The surface this binder covers on a gammaproteobacterial rhodanese-like domain-containing protein combines a helix bearing exposed hydrophobic side chains, a neighbouring loop with valine and methionine, and a more polar loop rich in glutamine. Several arginines are spread across the site.

Target sequence: MPEGNYAGDLTCQEAWDVLTNDPTAVLVDVRTRIEWQLIGKPDLASVNKEPLYLQWVTMEGINPHFIEELKAQLVEKGVARDAPIIFMCQSGGRSRMSAMQCMEQGYSNCYNLAEGFEGALDEQQHRNSINGWKVAGLPWTQS

The starting design is a three-helix minibinder of 63 residues: VDKKLYKEAIKLFKRAMPLIEKNDGTFYKAFEKFYKDFLKNPDKIDQKELIEQLKELIVLYEN

Computed backbone of the complex, before any changes:
């Protein structure tokens, strides 16, 4: 895996604790739009927050506008440079890269939610059995 | 229904399904239902947007 600098990996419970206890903390979901639609989305209403959404992958590959759009969303929401920013994808890969890019832009506390929304595949090629947002019992919605 | 967009969406669904099935059985079940729902009522979905989403999935799973 490419080496880069970011603040570290969090489990789903650690991420939830940060989101609950730090009013400045935000969650950024970097999955594709169809994953949001078909798998579901984290529900942060009980901690009075709304996730930020920004795809790491588009049809052109890695989103060539990721940094521009990330900074625009962070500025619009008033996210401080030292606020905890937690990146989440399916199982920690895309979000690790996202956290590294955010750190390069001068945000000092960018974390990777290593378990992701769906967690690791089990022996039957299924998710949501080993770890992840749903296994951790955290709130989520699905349309 | 735009016939060109519909045919393209079908081709992309058929290309994406085996990629997802091989690599992610849980997402495959949701994706298969999505495909069946599209076939029943293709006008409920913005077909240009769907095509972009399907291309993104193929990129994600093909590496």
């Amino acid at each position: 895996m490419p080496e880069g600098n970011y603040a570290g990996d969090l489990t789903c419970q650690e991420a939830w604790d940060v989101l609950t206890n730090d009013p400045t903390a935000v969650l950024v979901d970097v999955r594709t739009r169809i994953e949001w639609q078909l798998i579901g989305k984290p529900d942060l209403a009980s901690v009075n927050k709304e996730p930020l959404y920004l795809q790491w992958v588009t049809m052109e590959g890695i989103n060539p506008h990721f940094i521009e759009e990330l900074k625009a969303q962070l500025v619009e929401k008033g996210v401080a440079r030292d606020a905890p920013i937690i990146f989440m994808c399916q199982s920690g890969g895309r979000s690790r890269m996202s956290a590294m890019q955010c750190m390069e832009q001068g945000y000092s506390n960018c974390y990777n939610l290593a378990e992701g929304f769906e967690g690791a595949l089990d022996e039957q090629q299924h998710r949501n059995s080993i770890n992840g947002w749903k296994v951790a019992g955290l709130p989520w919605t699905q349309s | 229904v735009d016939k060109k967009l519909y045919k393209e969406a079908i081709k992309l669904f058929k290309r994406a399904m085996p990629l997802i099935e091989k690599n992610d059985g849980t997402f495959y079940k949701a994706f298969e239902k999505f495909y069946k729902d599209f076939l029943k009522n293709p006008d409920k979905i913005d077909q240009k947007e769907l095509i972009e989403q399907l291309k993104e999935l193929i990129v994600l799973y093909e590496n």

Nothing here is measured in a lab: the structures are predicted, and every effect is judged from the computed interface.

At the start, the binder's Phe27 and Phe34 in helix 2 cover a patch formed by target Ile34, Leu38 and Ile39. Helix 3 runs past target Arg33 and the loop carrying target Val57 and Met59, while binder residues 24 to 26 meet target Gln90, Gln125 and Arg127. Each candidate is built from and compared with the current lead, initially the starting design. Residues belong to the binder unless labelled as the target's.

Leucine in place of Phe27, in helix 2, is predicted to be deleterious. Leucine still rests against target Leu38 and Ile39, while contact with target Ile34 is gained by Phe31 and lost by Gln53. The smaller side chain may fill this hydrophobic patch less completely than the ring.

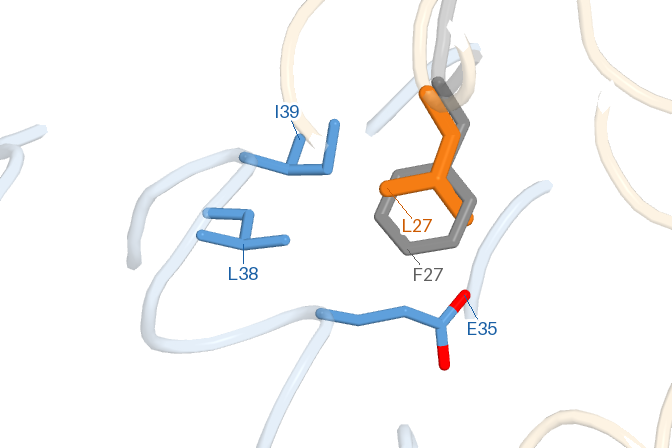
Leucine in place of Phe27 beside target Glu35, Leu38 and Ile39, with the old side chain gray, the new one orange and target residues blue. Here and below, any dashes link polar atoms that lie close in one sampled model; some don't hold up in repeat predictions, and the text doesn't count them.

With lysine in place of Glu56, in helix 3, the modelled interface deteriorates sharply. The glutamate hydrogen-bonds to target Gln55 and lies against target Thr58 and Met59, whereas the lysine candidate cannot be placed reliably. Reversing the charge near target Arg33 is a plausible cause.

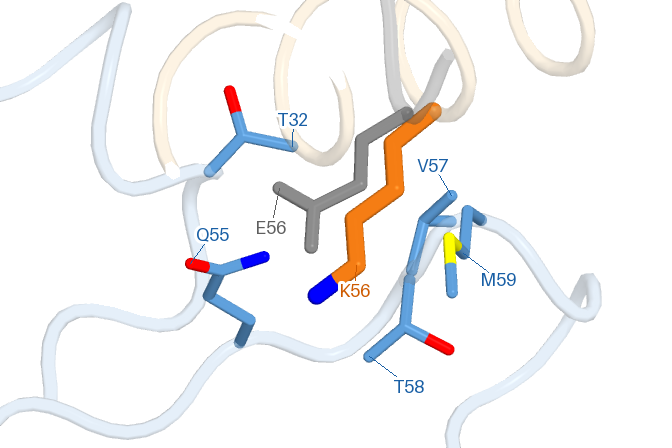
Lysine in place of Glu56, overlaid on the earlier pose, with target Gln55, Thr58 and Met59.

Tyrosine in place of Glu49 together with tryptophan in place of Gln53, both in helix 3, is predicted to be strongly deleterious. In the current lead, Glu49 forms a salt bridge with target Arg33, and Gln53 sits against target Arg33 and Ile34. No dependable binding arrangement emerges for the candidate, so lost charge and added bulk both remain possible explanations.

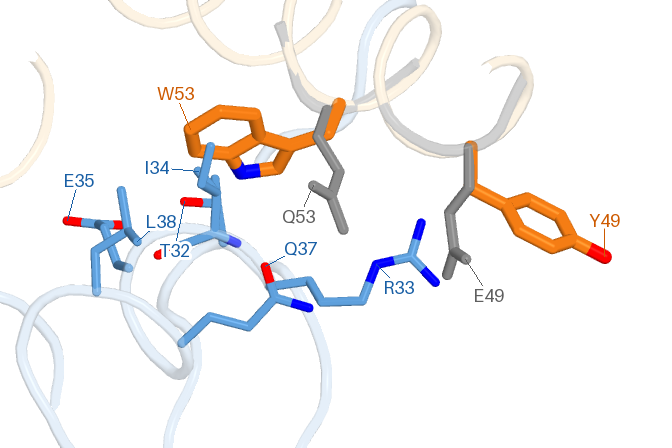
Tyrosine in place of Glu49 and tryptophan in place of Gln53, overlaid on the earlier pose, near target Arg33, Ile34 and Gln37.

With glutamate in place of Lys29, in helix 2, the modelled interface improves. The lysine has no consistent target contact and the glutamate only grazes target His126, though Lys22 gains a backbone hydrogen bond to target Gln125. Negative charge may suit this arginine-bearing surface better, but the direct contacts explain little. This candidate becomes the current lead.

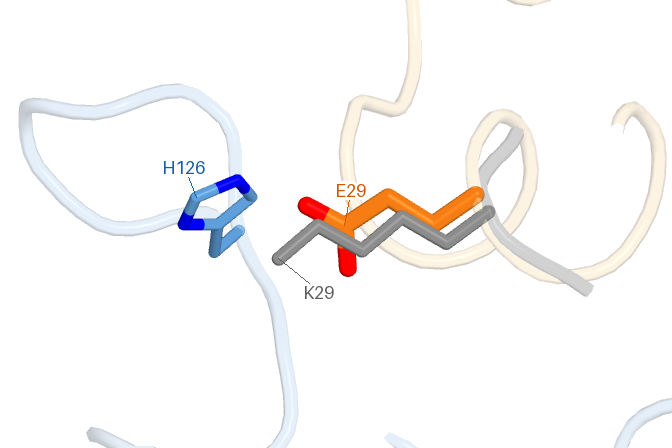
Glutamate in place of Lys29, with target His126.

Leucine in place of Val59, in helix 3, makes the modelled interface deteriorate markedly. Valine touches target Val57, Met59 and Gly61, of which leucine keeps only the methionine. Leu60 also loses target Val57 and Gln53 loses target Ile34, although Glu56 gains a hydrogen bond to the backbone of target Met59. The longer side chain may nudge the helix out of position.

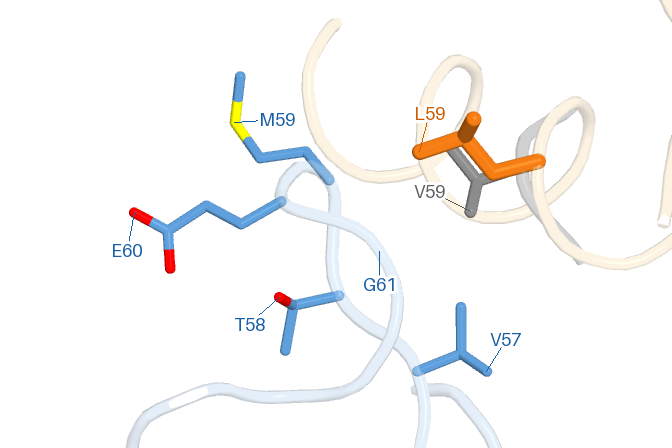
Leucine in place of Val59, beside target Val57, Met59 and Gly61.

A candidate with asparagine in place of Gln53 and glutamine in place of Leu60, both in helix 3, is predicted to be highly deleterious. Asn53 retains target Arg33 and Ile34. Gln60 stays against target Arg94 and hydrogen-bonds to it, but gives up leucine's contact with target Val57. The Glu49 salt bridge disappears, as do the contacts of Phe34 with target Ile34 and Val59 with target Gly61. The new polar bond apparently cannot offset these losses, though neither swap can be blamed alone.

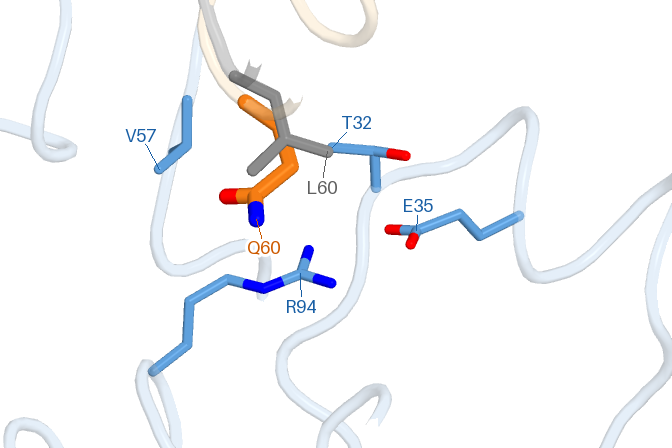
Glutamine in place of Leu60, with target Val57 and Arg94.

For leucine in place of Glu56, the predicted effect is strongly deleterious. Leucine contacts target Thr32, Val57, Thr58 and Met59, but cannot reproduce the salt bridge to target Arg33 or the hydrogen bond to target Gln55 that glutamate makes in the current lead. Glu52 loses its own bridge to that arginine, and Val59 loses target Val57. Hydrophobic contact seems a poor substitute for this polar network.

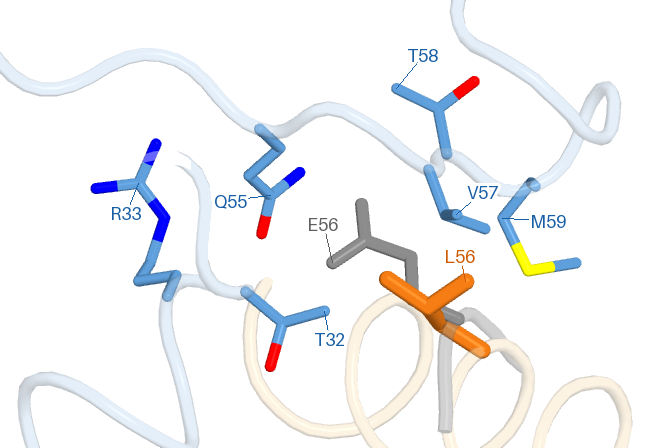
Leucine in place of Glu56, among target Arg33, Gln55, Val57 and Met59.

When glutamate in place of Asp24, in the loop before helix 2, accompanies isoleucine in place of Glu49, the modelled interface deteriorates. Glu24 keeps aspartate's hydrogen bond to target Gln90 and salt bridge to target Arg127, and remains near the like-charged target Glu118. However, Lys22 and Thr26 lose their hydrogen bonds to the target's polar loop, and Ile49 merely brushes target Arg33 where there was a salt bridge. Either the longer loop side chain or the missing charge could be responsible.

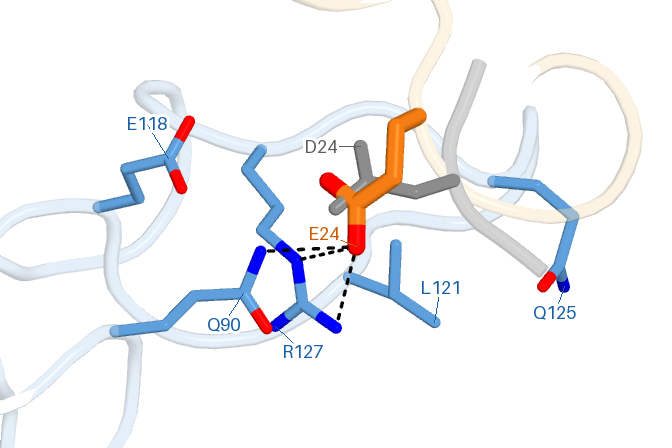
Glutamate in place of Asp24, with target Gln90, Glu118 and Arg127.

Phenylalanine in place of Ala30, in helix 2, is predicted to be severely deleterious. Alanine lies just within reach of target Leu38 and Ile39, and the ring makes fuller contact with the latter. The contacts do not explain the decline, though a small residue may let this helix sit closer.

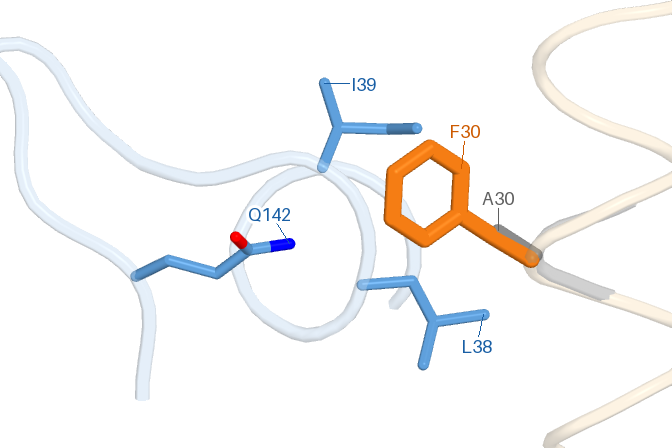
Phenylalanine in place of Ala30, near target Leu38, Ile39 and Gln142.

Threonine in place of Val59 is predicted to be neutral. It keeps target Val57 while letting go of target Met59 and Gly61. Set beside the leucine result, this suggests that a compact, beta-branched shape reaching target Val57 matters more than hydrophobicity alone. The current lead keeps valine.

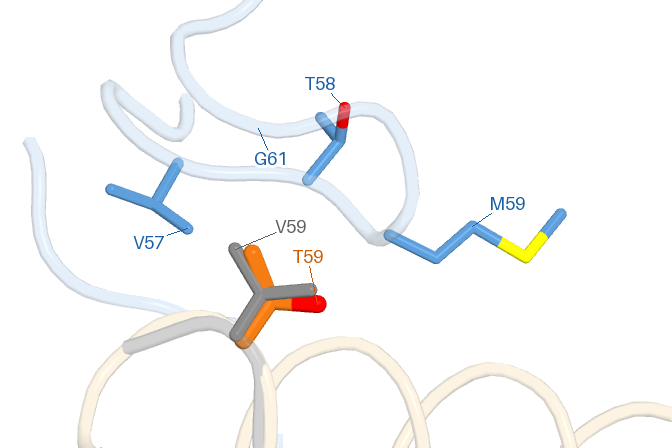
Threonine in place of Val59, beside target Val57, Met59 and Gly61.

With glutamate in place of Leu60, the modelled interface deteriorates greatly. Leucine lies against target Val57 and Arg94, and although an acid might be expected to pair with the arginine, this candidate has no trustworthy placement. As in the glutamine candidate, losing nonpolar surface here may be costly.

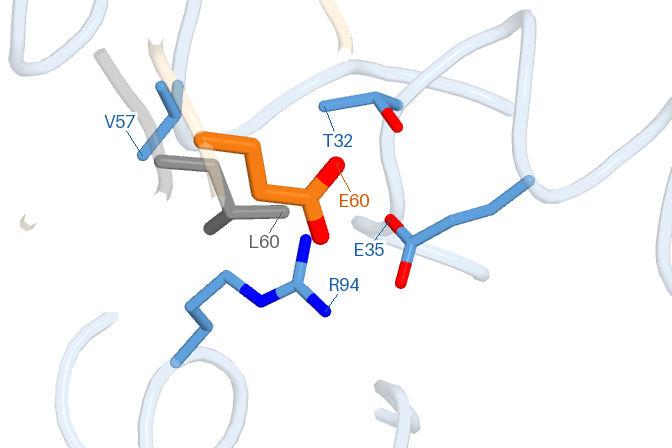
Glutamate in place of Leu60, overlaid on the earlier pose, with target Glu35, Val57 and Arg94.

Methionine in place of both Gln53 and Glu56 is predicted to be strongly deleterious. Met53 preserves the contacts with target Arg33 and Ile34. Met56 touches target Gln55, Thr58 and Met59 without the former salt bridge or hydrogen bond, and both Val59 and Leu60 come away from target Val57. This fits the other swaps of Glu56, although Met53 may contribute.

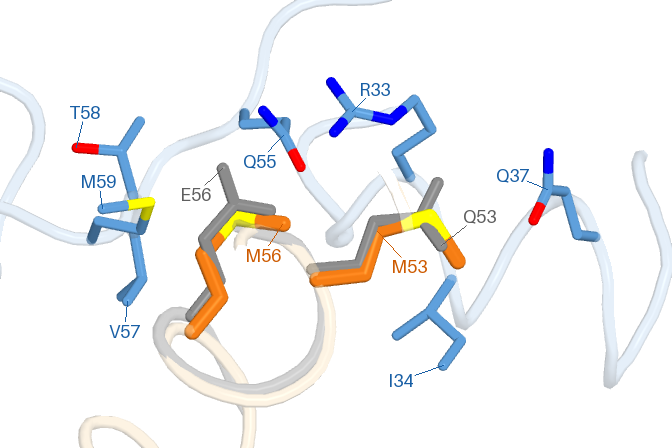
Methionine in place of Gln53 and Glu56, near target Arg33, Ile34, Gln55 and Met59.

Alanine in place of Lys22, in helix 1, makes the modelled interface deteriorate. The backbone hydrogen bond to target Gln125 gives way to a glancing contact. Since alanine has the same backbone groups, the effect is probably indirect, perhaps through the geometry of the helix end.

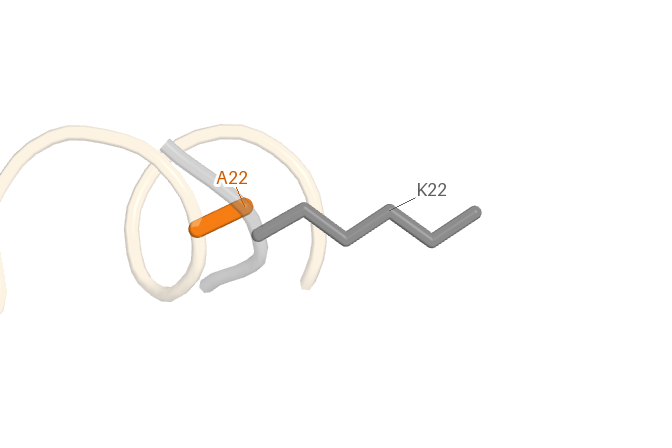
Alanine in place of Lys22, with no target residue close enough to be drawn.

With tryptophan in place of both Phe27 and Phe34, the modelled interface deteriorates substantially. Both rings keep their positions' earlier partners, and Trp27 adds target Ile34 and Glu35 plus a hydrogen bond to target Glu118. Yet Glu56 loses its salt bridge to target Arg33, and Leu60 loses target Val57. Extra bulk on helix 2 may gain local contact at the expense of helix 3.

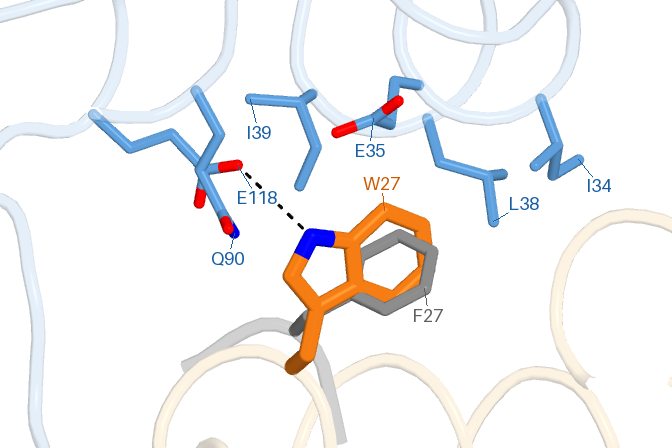
Tryptophan in place of Phe27, among target Ile34, Glu35, Leu38, Ile39 and Glu118.

Glutamine in place of Phe34 is predicted to be highly deleterious. It reaches target Leu38 but no longer target Ile34. Asn23 and Tyr61 gain hydrogen bonds, while Lys22 loses its own and Gln53 leaves target Arg33. A flexible amide is probably a poor cover for the hydrophobic patch.

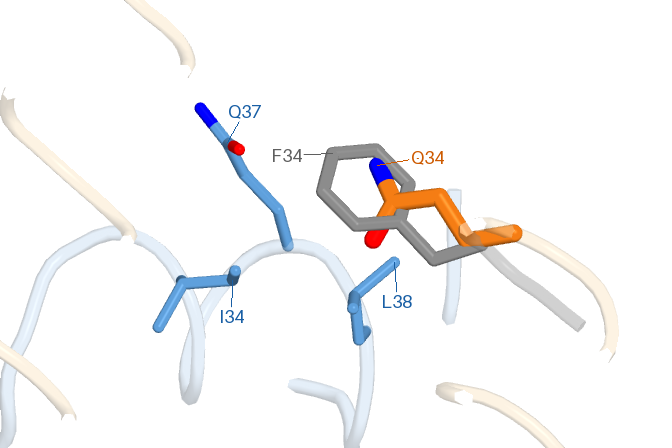
Glutamine in place of Phe34, with target Ile34, Gln37 and Leu38.

With leucine in place of Phe31, in helix 2, the modelled interface improves greatly. Phenylalanine only skims target Ile34 and Leu38, and leucine skims just the latter. Tyr61 gains a hydrogen bond to target Gln90, but that also appears in the Gln34 candidate, so it is not sufficient by itself. Perhaps the smaller residue lets the helices settle better. This candidate, which retains Glu29, becomes the current lead.

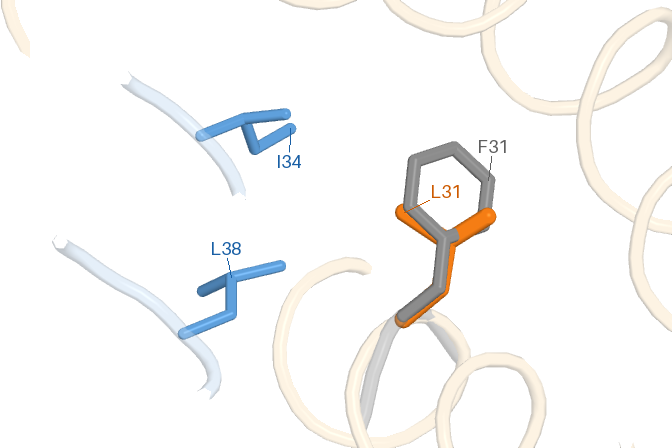
Leucine in place of Phe31, near target Ile34 and Leu38.

Phenylalanine in place of Glu49 is predicted to be deleterious. The ring leans on target Arg33 instead of forming a salt bridge, and Gln53 loses contact with that arginine. Charge pairing seems preferable here, consistent with both earlier candidates that remove Glu49.

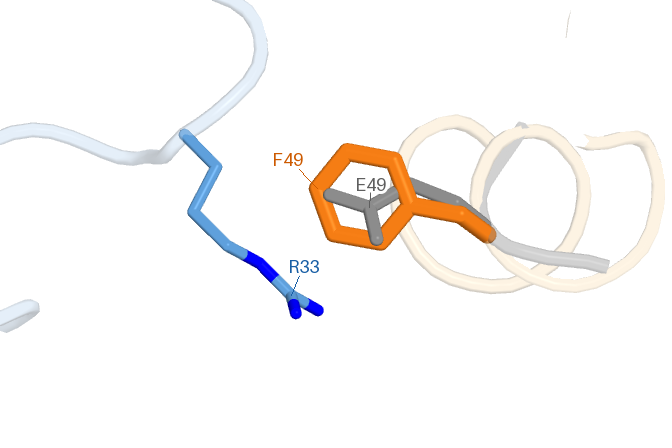
Phenylalanine in place of Glu49, beside target Arg33.

Glutamine in place of Asn23, ending helix 1, combined with lysine in place of Gly25, starting helix 2, is predicted to be beneficial. Position 23 remains in faint contact with target Leu121 and Gln125. Lys25 keeps glycine's backbone-to-backbone hydrogen bond with target Gln125, adds a further hydrogen bond to it, and lies along target Gln125 and His126. Asp24 also gains contact with target Leu121. The contacts point toward the lysine, but neither swap is tested alone, and both are carried forward.

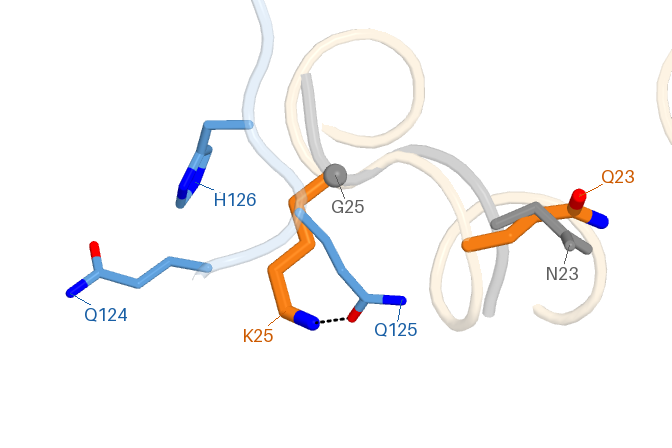
Glutamine in place of Asn23 and lysine in place of Gly25, with target Gln124, Gln125 and His126.

The best design overall thus carries Gln23, Lys25, Glu29 and Leu31, and its confidently modelled interface is greatly improved over the start: VDKKLYKEAIKLFKRAMPLIEKQDKTFYEALEKFYKDFLKNPDKIDQKELIEQLKELIVLYEN

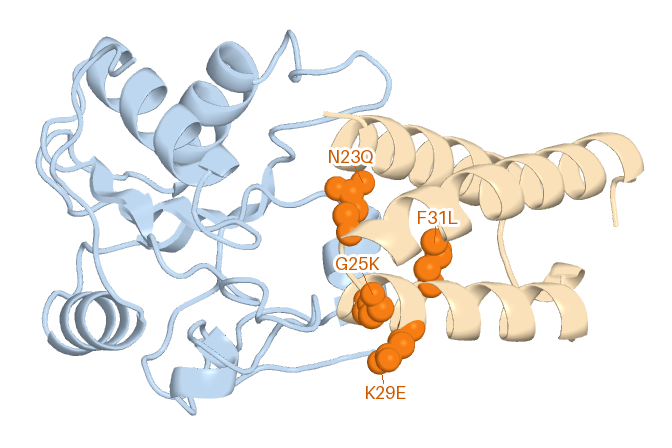
The final complex, with the target pale blue, the binder pale orange and the side chains that differ from the start as orange spheres.

For this target, the predictions favor phenylalanines at binder positions 27 and 34 over target Ile34, Leu38 and Ile39, with a small Ala30 and a modest Leu31 alongside. On helix 3, they favor Glu56 pairing with target Arg33 and Gln55, a compact beta-branched residue at 59 against target Val57, and leucine at 60 against target Arg94. Glu52 and Gln53 also meet target Arg33, and Glu49 appears worth keeping even though its salt bridge is absent from the final model.

At the polar loop, the favored arrangement has Asp24 linking target Gln90 and Arg127, backbone-mediated hydrogen bonds involving Lys22, Lys25 and Thr26, and glutamate nearby at 29. The predictions argue against removing the acids at 49 and 56, putting polar residues at 34 or 60, and adding bulk at 30, at 59, or at 27 and 34 together, even where the swap creates new contacts.